An arginine, met by both a tyrosine and an aspartate from the binder, is the landmark of this site on a PBP domain-containing protein from the Terrabacteria group. The binder is a 63-residue minibinder. Nothing here is measured; structures and outcomes alike are predicted.

Target: MKKLWSLVFIVALMMVACGGNPEEPPAEEAGSGDSQSLILATTTSTEDSGLLTFILPGFEEEVDATVEVVAVGTGQALQLGEDGNADVLLVHARAREDAFMDAGHGTRREDVMYNDFVIVGPAADPAGISGMADAAAAFAAIAGAEAPFVSRGDDSGTHTKEKTIWAEAGIEPAGDWYNSAGQGMGAVLTIADEEGAYTLSDRATYLARTLEGTELEILVEGDPILFNPYGVIAVNPEKGDHIKADLANQFIDWLISVPAQEMIGQFGIEEFGGPLFTPDSEPWRAAQE

Starting binder: MISEKNFTLEQFFDVKADVKERIEIKYPGGSYDINDVEDEYDKFMEMTEEEQAEFIKFIKENR

The predicted pose of the binder on its target:
């Protein structure tokens, strides 16, 4: 019955990162071979996904280091980097990452992975969208057929992505076929399942739904408009001598490496029947021909 | 109040509890996910002090 999950994890890590108590740790004076500490600032969703628990032990063992994860909001992660209070960032806000790099706060950024949205719907596929490469063309086909579509309608990130796709199609959806539900993703998937309707879902919530059973299938995926890319950024060591620049670059080199990318692509398969993240580093892409 | 530019990690923990309560009011029955939680937190952190106060007032009025 009672299940405590996830958010307790974040609080514990942040209390360690807060540094509220003076150390009794003798570890800093322990000589050669003791682990170094790397401060990784990231977002709450990245921590709560469980990905870092899955992959970070590989780095920590290989380099004999400890990664201190600080999971906050997107703006706070970037601000920690700007203030010199993190060594490395892992974030998924490309426009804000660009501004961070342009201002000289980071010295290096690499692509890591992406998670994505999928267009799901009934196997009967009355709008004939299955396997289309263009999400906007799929939305146009749905609207043209006036096939049932359920929108989150709640100004969530999913609803914002949906509106972007409608705008790309040049369509303002309206009519009896378009249901603006104003509900969370799980509830919308239930409605779509019951009504034989299309919807836009994040992949992770759809996969979690398949464990309970659904008639919805992924009909359109893989269009870059559906992607949410993650970048890793080394904080500029000019911000202070405490910045672990060499360790940050070792972390980035490890994270983008083919072995770490393989671990990223494995995450979620056993539990959910599919990966929650797609590897996207340049070394990974080069290895995939 | 608290902002992207002026926060402590201790203040972050306090705000996180308020954001969690807000998200549970917004999505009754637990139909939200970790992305919804982060999105609501990010929106809160971009608010003015007055907007944050209204956010907290909303939570108290909907308990």
């Amino acid at each position: 019955m009672k299940k405590l999950w996830s958010l307790v994890f974040i609080v514990a890590l942040m209390m360690v990162a807060c540094g509220g108590n003076p150390e009794e740790p003798p570890a800093e004076e322990a000589g050669s071979g003791d682990s170094q500490s790397l401060i990784l600032a990231t977002t709450t969703s990245t921590e709560d996904s469980g990905l870092l628990t899955f992959i970070l032990p590989g780095f920590e063992e290989e380099v004999d280091a400890t990664v201190e994860v600080v999971a906050v909001g997107t703006g706070q992660a970037l601000q920690l980097g700007e203030d010199g209070n993190a060594d490395v960032l892992l974030v998924h806000a490309r426009a804000r990452e660009d501004a961070f790099m342009d201002a000289g706060h980071g010295t290096r950024r690499e692509d890591v992975m992406y998670n994505d949205f999928v267009i799901v719907g009934p196997a009967a596929d009355p709008a004939g969208i299955s396997g289309m490469a263009d999400a906007a063309a799929a939305f146009a086909a749905i609207a043209g057929a006036e096939a049932p579509f359920v929108s989150r309608g709640d100004d969530s990130g999913t609803h914002t992505k949906e509106k972007t796709i409608w705008a790309e199609a040049g369509i303002e959806p309206a009519g009896d076929w378009y249901n603006s539900a104003g509900q969370g993703m799980g509830a919308v998937l239930t409605i779509a399942d019951e009504e034989g309707a299309y919807t836009l879902s994040d992949r992770a919530t759809y996969l979690a739904r398949t464990l309970e059973g659904t008639e919805l299938e992924i009909l359109v995926e893989g269009d870059p408009i559906l992607f949410n890319p993650y970048g890793v950024i080394a904080v500029n060591p000019e911000k202070g001598d405490h910045i672990k620049a060499d360790l940050a670059n070792q972390f980035i080199d490890w994270l983008i490496s083919v072995p770490a990318q393989e671990m990223i692509g494995q995450f979620g398969i056993e539990e959910f029947g599919g990966p929650l993240f797609t590897p996207d580093s340049e070394p990974w892409r080069a290895a995939q021909e | 109040m608290i902002s992207e530019k002026n926060f402590t990690l201790e203040q972050f923990f306090d705000v996180k509890a308020d954001v969690k309560e807000r998200i549970e009011i917004k999505y009754p029955g637990g139909s939200y996910d970790i992305n919804d939680v982060e999105d609501e937190y990010d929106k809160f952190m971009e608010m003015t002090e007055e907007e944050q106060a209204e956010f907290i007032k909303f939570i108290k009025e909907n308990r």

Each variant edits the working design, meaning the best binder so far, and is compared with it.

The verdict on p.Asp42Ser is greatly reduced predicted binding. Asp42, in the binder's second helix, rests against target Thr74 and hydrogen-bonds to its side chain and backbone. The variant cannot be placed reliably on the target, plausibly because serine lacks the reach and charge to replace that carboxylate.

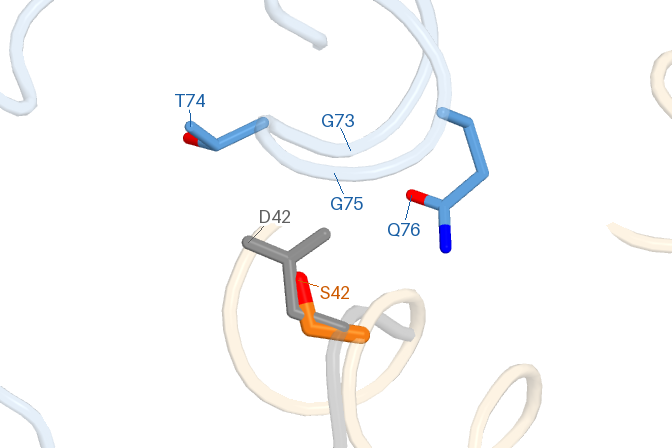
p.Asp42Ser beside target Thr74 and Gly75, with the old side chain gray, the new one orange and target residues blue. Only one of the repeated predictions is pictured each time, with dashes for its possible hydrogen bonds; the description keeps to bonds found in a majority of the models.

p.Tyr27Glu + p.Asp33Leu sharply weakens modelled binding. In the binder's central loop, Tyr27 hydrogen-bonds to target Arg152 and Asp154 and lies against target Gln183 and Gly184. Binder Asp33 hydrogen-bonds to target Thr205, close to the like-charged target Asp202. No dependable pose emerges, so any relief of that repulsion seems outweighed, though neither edit can be blamed alone.

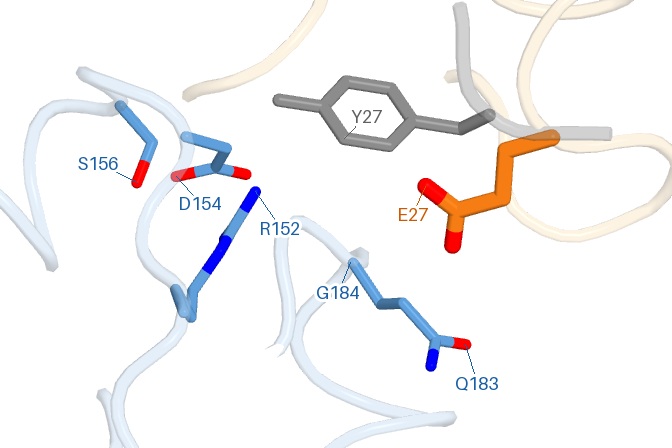
p.Tyr27Glu, overlaid on the earlier pose, with target Arg152 and Asp154.

With p.Leu9Lys + p.Ile34Arg, computed binding appears diminished. Leu9, in the binder's first helix, touches target Val70, a hydrophobic contact that lysine gives up. In the second helix, arginine keeps isoleucine's partners, target Ser45, Asp48 and Ser49. The binder shifts, and its Lys16 gains a salt bridge to target Glu47 while its Glu4 loses one to target Arg96.

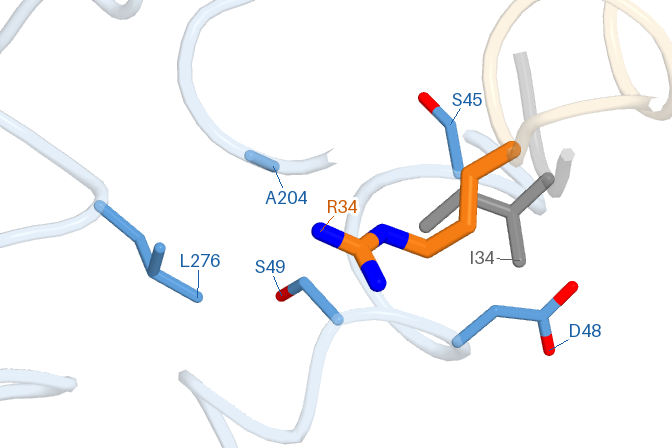
p.Ile34Arg with target Ser45, Asp48 and Ser49.

The binder is changed by p.Ser31Asp, and enhanced binding is predicted to follow. The loop serine only grazes the target, whereas aspartate settles against target Gly184 and Gly186 and hydrogen-bonds to the backbone of target Gly186 and Ala187. Backbone NH groups suit a carboxylate, which likely explains the gain. Binder Lys26 also picks up a hydrogen bond to the backbone of target Asp154. The edit is carried forward.

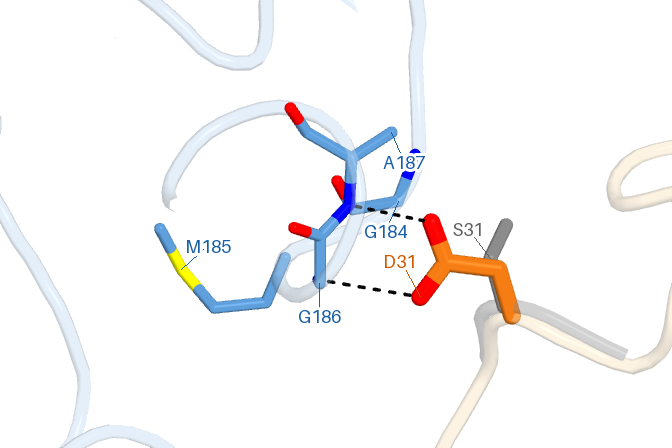
p.Ser31Asp with target Gly184 through Ala187.

Placed in the working design, p.Tyr27Asn + p.Tyr41Asn seems highly unfavorable to predicted binding. No trustworthy pose remains. Binder Tyr41, in the second helix, has no stable contact at this stage, so suspicion falls on the loss of the well-connected Tyr27, although the pair cannot prove it.

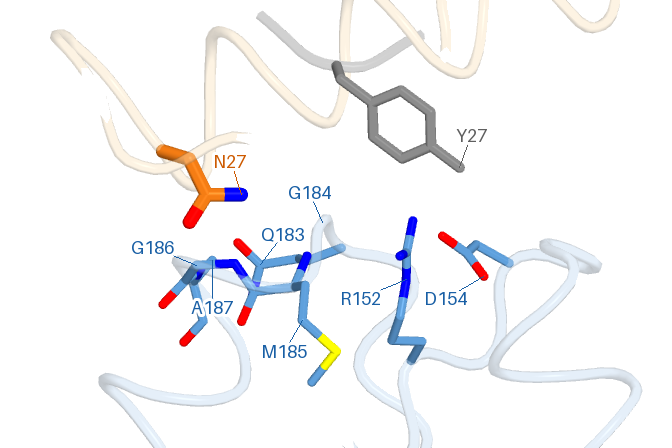
p.Tyr27Asn, overlaid on the earlier pose, with target Arg152, Asp154 and Gln183.

For p.Lys26Gln, the computed verdict is essentially unchanged binding. Lysine, at the end of the first helix, hydrogen-bonds to the backbone of target Asp154, which glutamine merely brushes. That bond appears dispensable, perhaps because water competes for it. The working design keeps lysine.

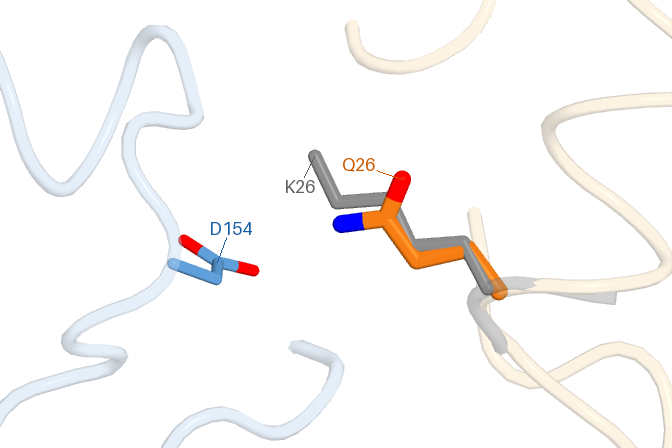
p.Lys26Gln beside target Asp154.

p.Asp18Leu + p.Tyr41Ile improves predicted binding. Isoleucine reaches target Thr44, where tyrosine holds no lasting contact, while position 18, in the first helix, has no consistent partner before or after. Binder Phe12 gains contact with target Gly73, and binder Lys16 meets target Thr44 and forms a salt bridge with target Asp48. The helices may sit more snugly, but the credit cannot be divided. Both edits are kept.

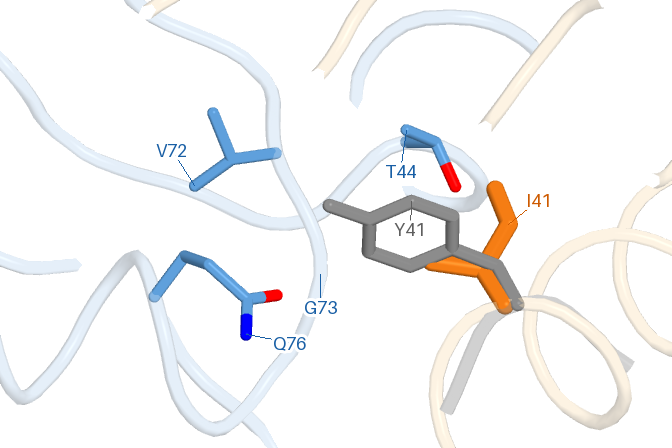
p.Tyr41Ile with target Thr44, Gly73 and Gln76.

In the presence of p.Lys43Asn, modelled binding appears about the same. The second-helix lysine hydrogen-bonds to the backbone of target Asp155, and asparagine loses touch with the target. Again, a bond from a flexible lysine seems worth little. The edit is set aside.

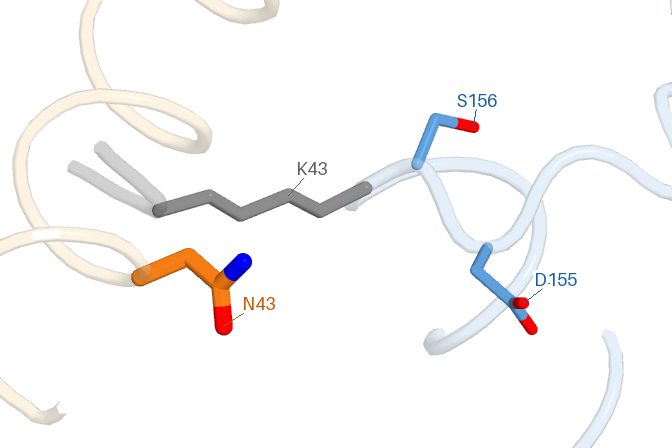
p.Lys43Asn with target Asp155 and Ser156.

The binder receives p.Arg22Tyr + p.Met45Phe, and what follows is stronger predicted binding. Neither residue at position 22, in the first helix, steadily engages the target. In the second helix, phenylalanine lies against target Gln76 as methionine does, and binder Phe12 now joins it. A flat ring may fit that glutamine better, though an indirect effect of Tyr22 is also possible. Both edits enter the working design.

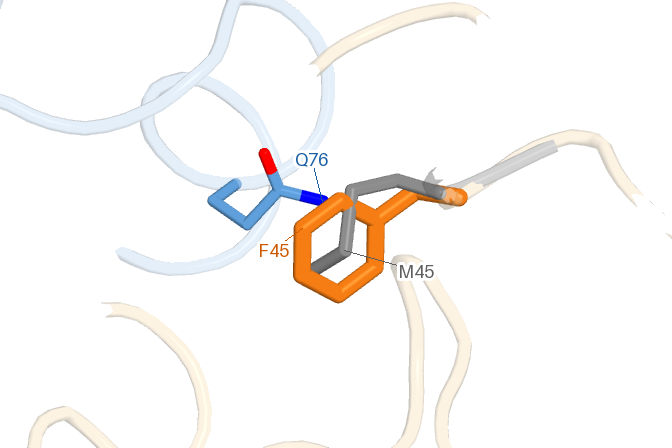
p.Met45Phe beside target Gln76.

It seems that p.Glu4Ile + p.Tyr27Asn is very unfavorable to computed binding. Near the binder's N-terminus, Glu4 touches target Gly75 and pairs with target Arg96; isoleucine instead leans on target Gln76 and Gln79. Asn27 retains none of the tyrosine's contacts, and binder Phe7 and Leu9 lose packing too. Both the missing salt bridge and the missing ring could contribute.

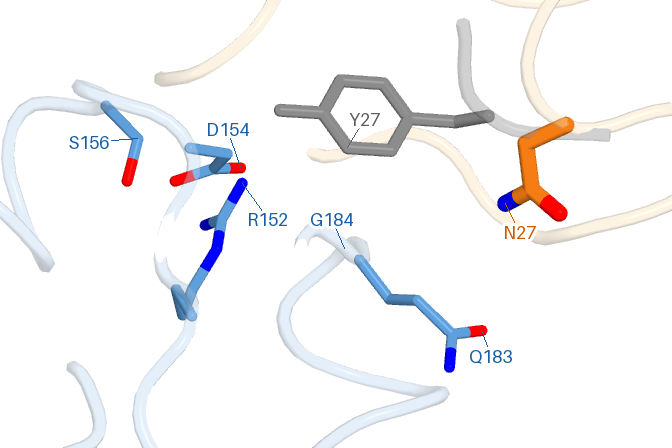
p.Tyr27Asn with target Arg152, Asp154 and Gly184.

The verdict on p.Phe12Trp is reduced predicted binding. Either ring, projecting from the first helix, contacts target Thr44, Val72, Gly73 and Gln76. With tryptophan, however, the binder moves, and its Phe7, Leu9 and Lys16 come away from target Leu80, Val70 and Thr44, respectively. The larger ring apparently fits at its neighbors' expense.

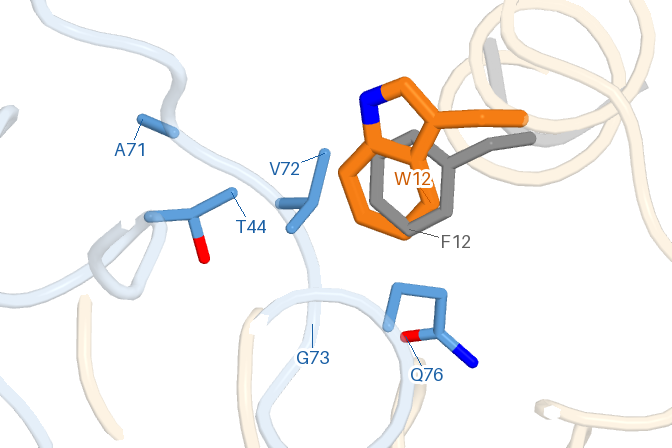
p.Phe12Trp, with the old binder overlaid on the new pose, near target Thr44, Val72 and Gln76.

p.Glu38Gln + p.Phe45Asn weakens modelled binding. Binder Glu38, in the second helix, hydrogen-bonds to target Thr43, Thr44, Ser45 and His92. Glutamine keeps the bonds to target Ser45 and the Thr44 backbone but loses the rest, probably because an amide replaces an accepting oxygen with a donor. Binder Asn45 trades packing against target Gln76 for a hydrogen bond. Either edit may carry the cost.

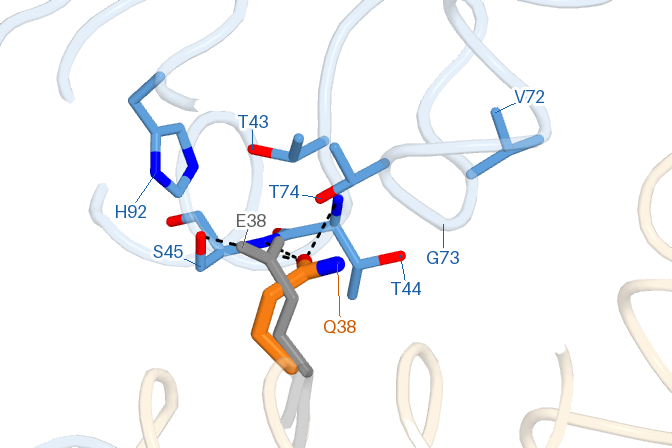
p.Glu38Gln with target Thr43, Thr44, Ser45 and His92.

With p.Lys26Leu, predicted binding appears largely unaffected. Leucine cannot donate lysine's hydrogen bond to the backbone of target Asp154, and binder Tyr27 also loses its bond to target Arg152. Neither bond looks essential. Lysine stays.

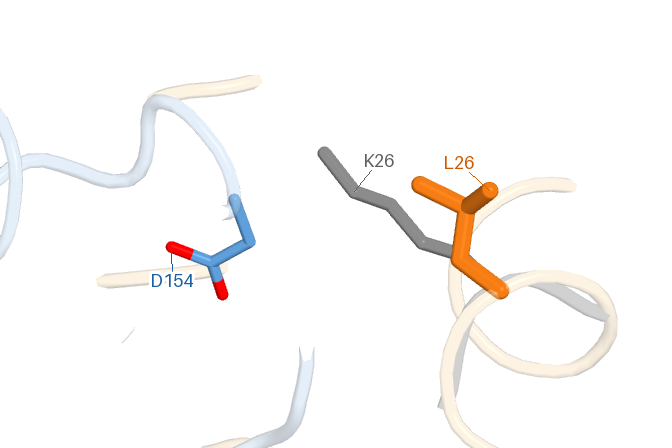
p.Lys26Leu beside target Asp154.

The binder is changed by p.Tyr27Lys + p.Glu38Leu, and the computed result is severe impairment. With no convincing pose, the explanation rests on chemistry. Lysine would bring positive charge near target Arg152, and leucine would offer nothing to the hydrogen-bond donors around target Thr44 that glutamate satisfies.

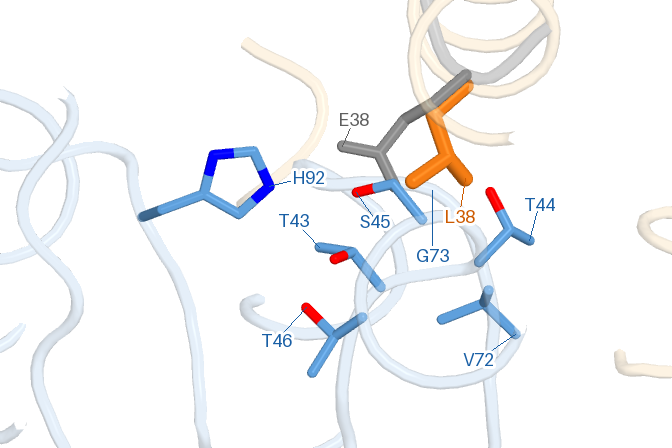
p.Glu38Leu, overlaid on the earlier pose, with target Thr43, Thr44, Ser45 and His92.

Placed alone in the working design, p.Leu9Lys seems unfavorable to predicted binding. The contact with target Val70 again disappears, and binder Phe7 and Phe12 lose some packing. With the edit isolated, the likely reading is that a charged side chain suits this hydrophobic spot poorly.

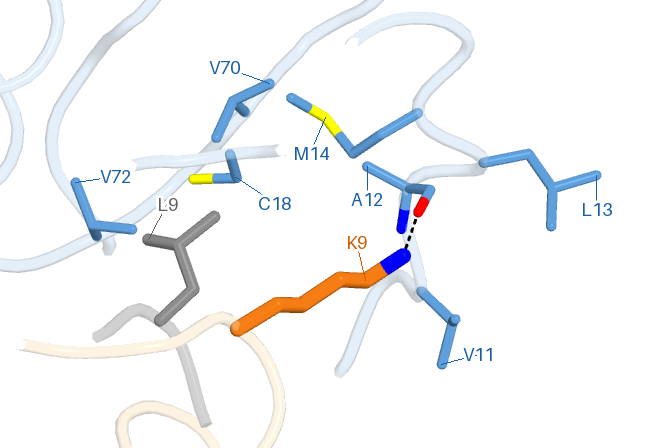
p.Leu9Lys with target Met14, Val70 and Val72.

The best design overall carries p.Asp18Leu + p.Arg22Tyr + p.Ser31Asp + p.Tyr41Ile + p.Met45Phe. It is predicted to bind far better than the start, with a confidently modelled interface.

Final binder: MISEKNFTLEQFFDVKALVKEYIEIKYPGGDYDINDVEDEIDKFFEMTEEEQAEFIKFIKENR

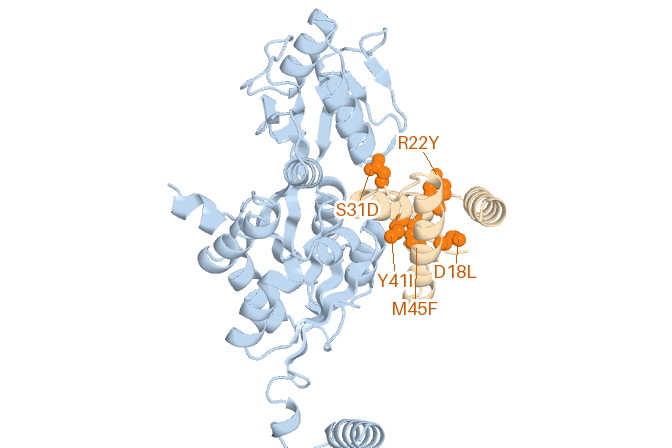
The final complex, with the target pale blue, the binder pale orange and side chains that differ from the start as orange spheres.

The predictions favor binder carboxylates where the target offers backbone amides and hydroxyls: Asp31 at target Gly186 and Ala187, Asp42 at target Thr74 and, judging from paired edits, Glu38 at target Thr43 through Ser45. They also favor keeping binder Tyr27 beside target Arg152 and Asp154. It is never edited alone, but every variant lacking it fares far worse.

Around these polar anchors, the predictions prefer well-fitted hydrophobic side chains on the binder: leucine at 9, phenylalanine at 12 and, less certainly, isoleucine at 41 and phenylalanine at 45, which arrive together with Leu18 and Tyr22. Binder positions 26 and 43 tolerate the replacements tried. The changes to avoid are lysine at 9, extra bulk at 12, and loss of the anchoring tyrosine or carboxylates.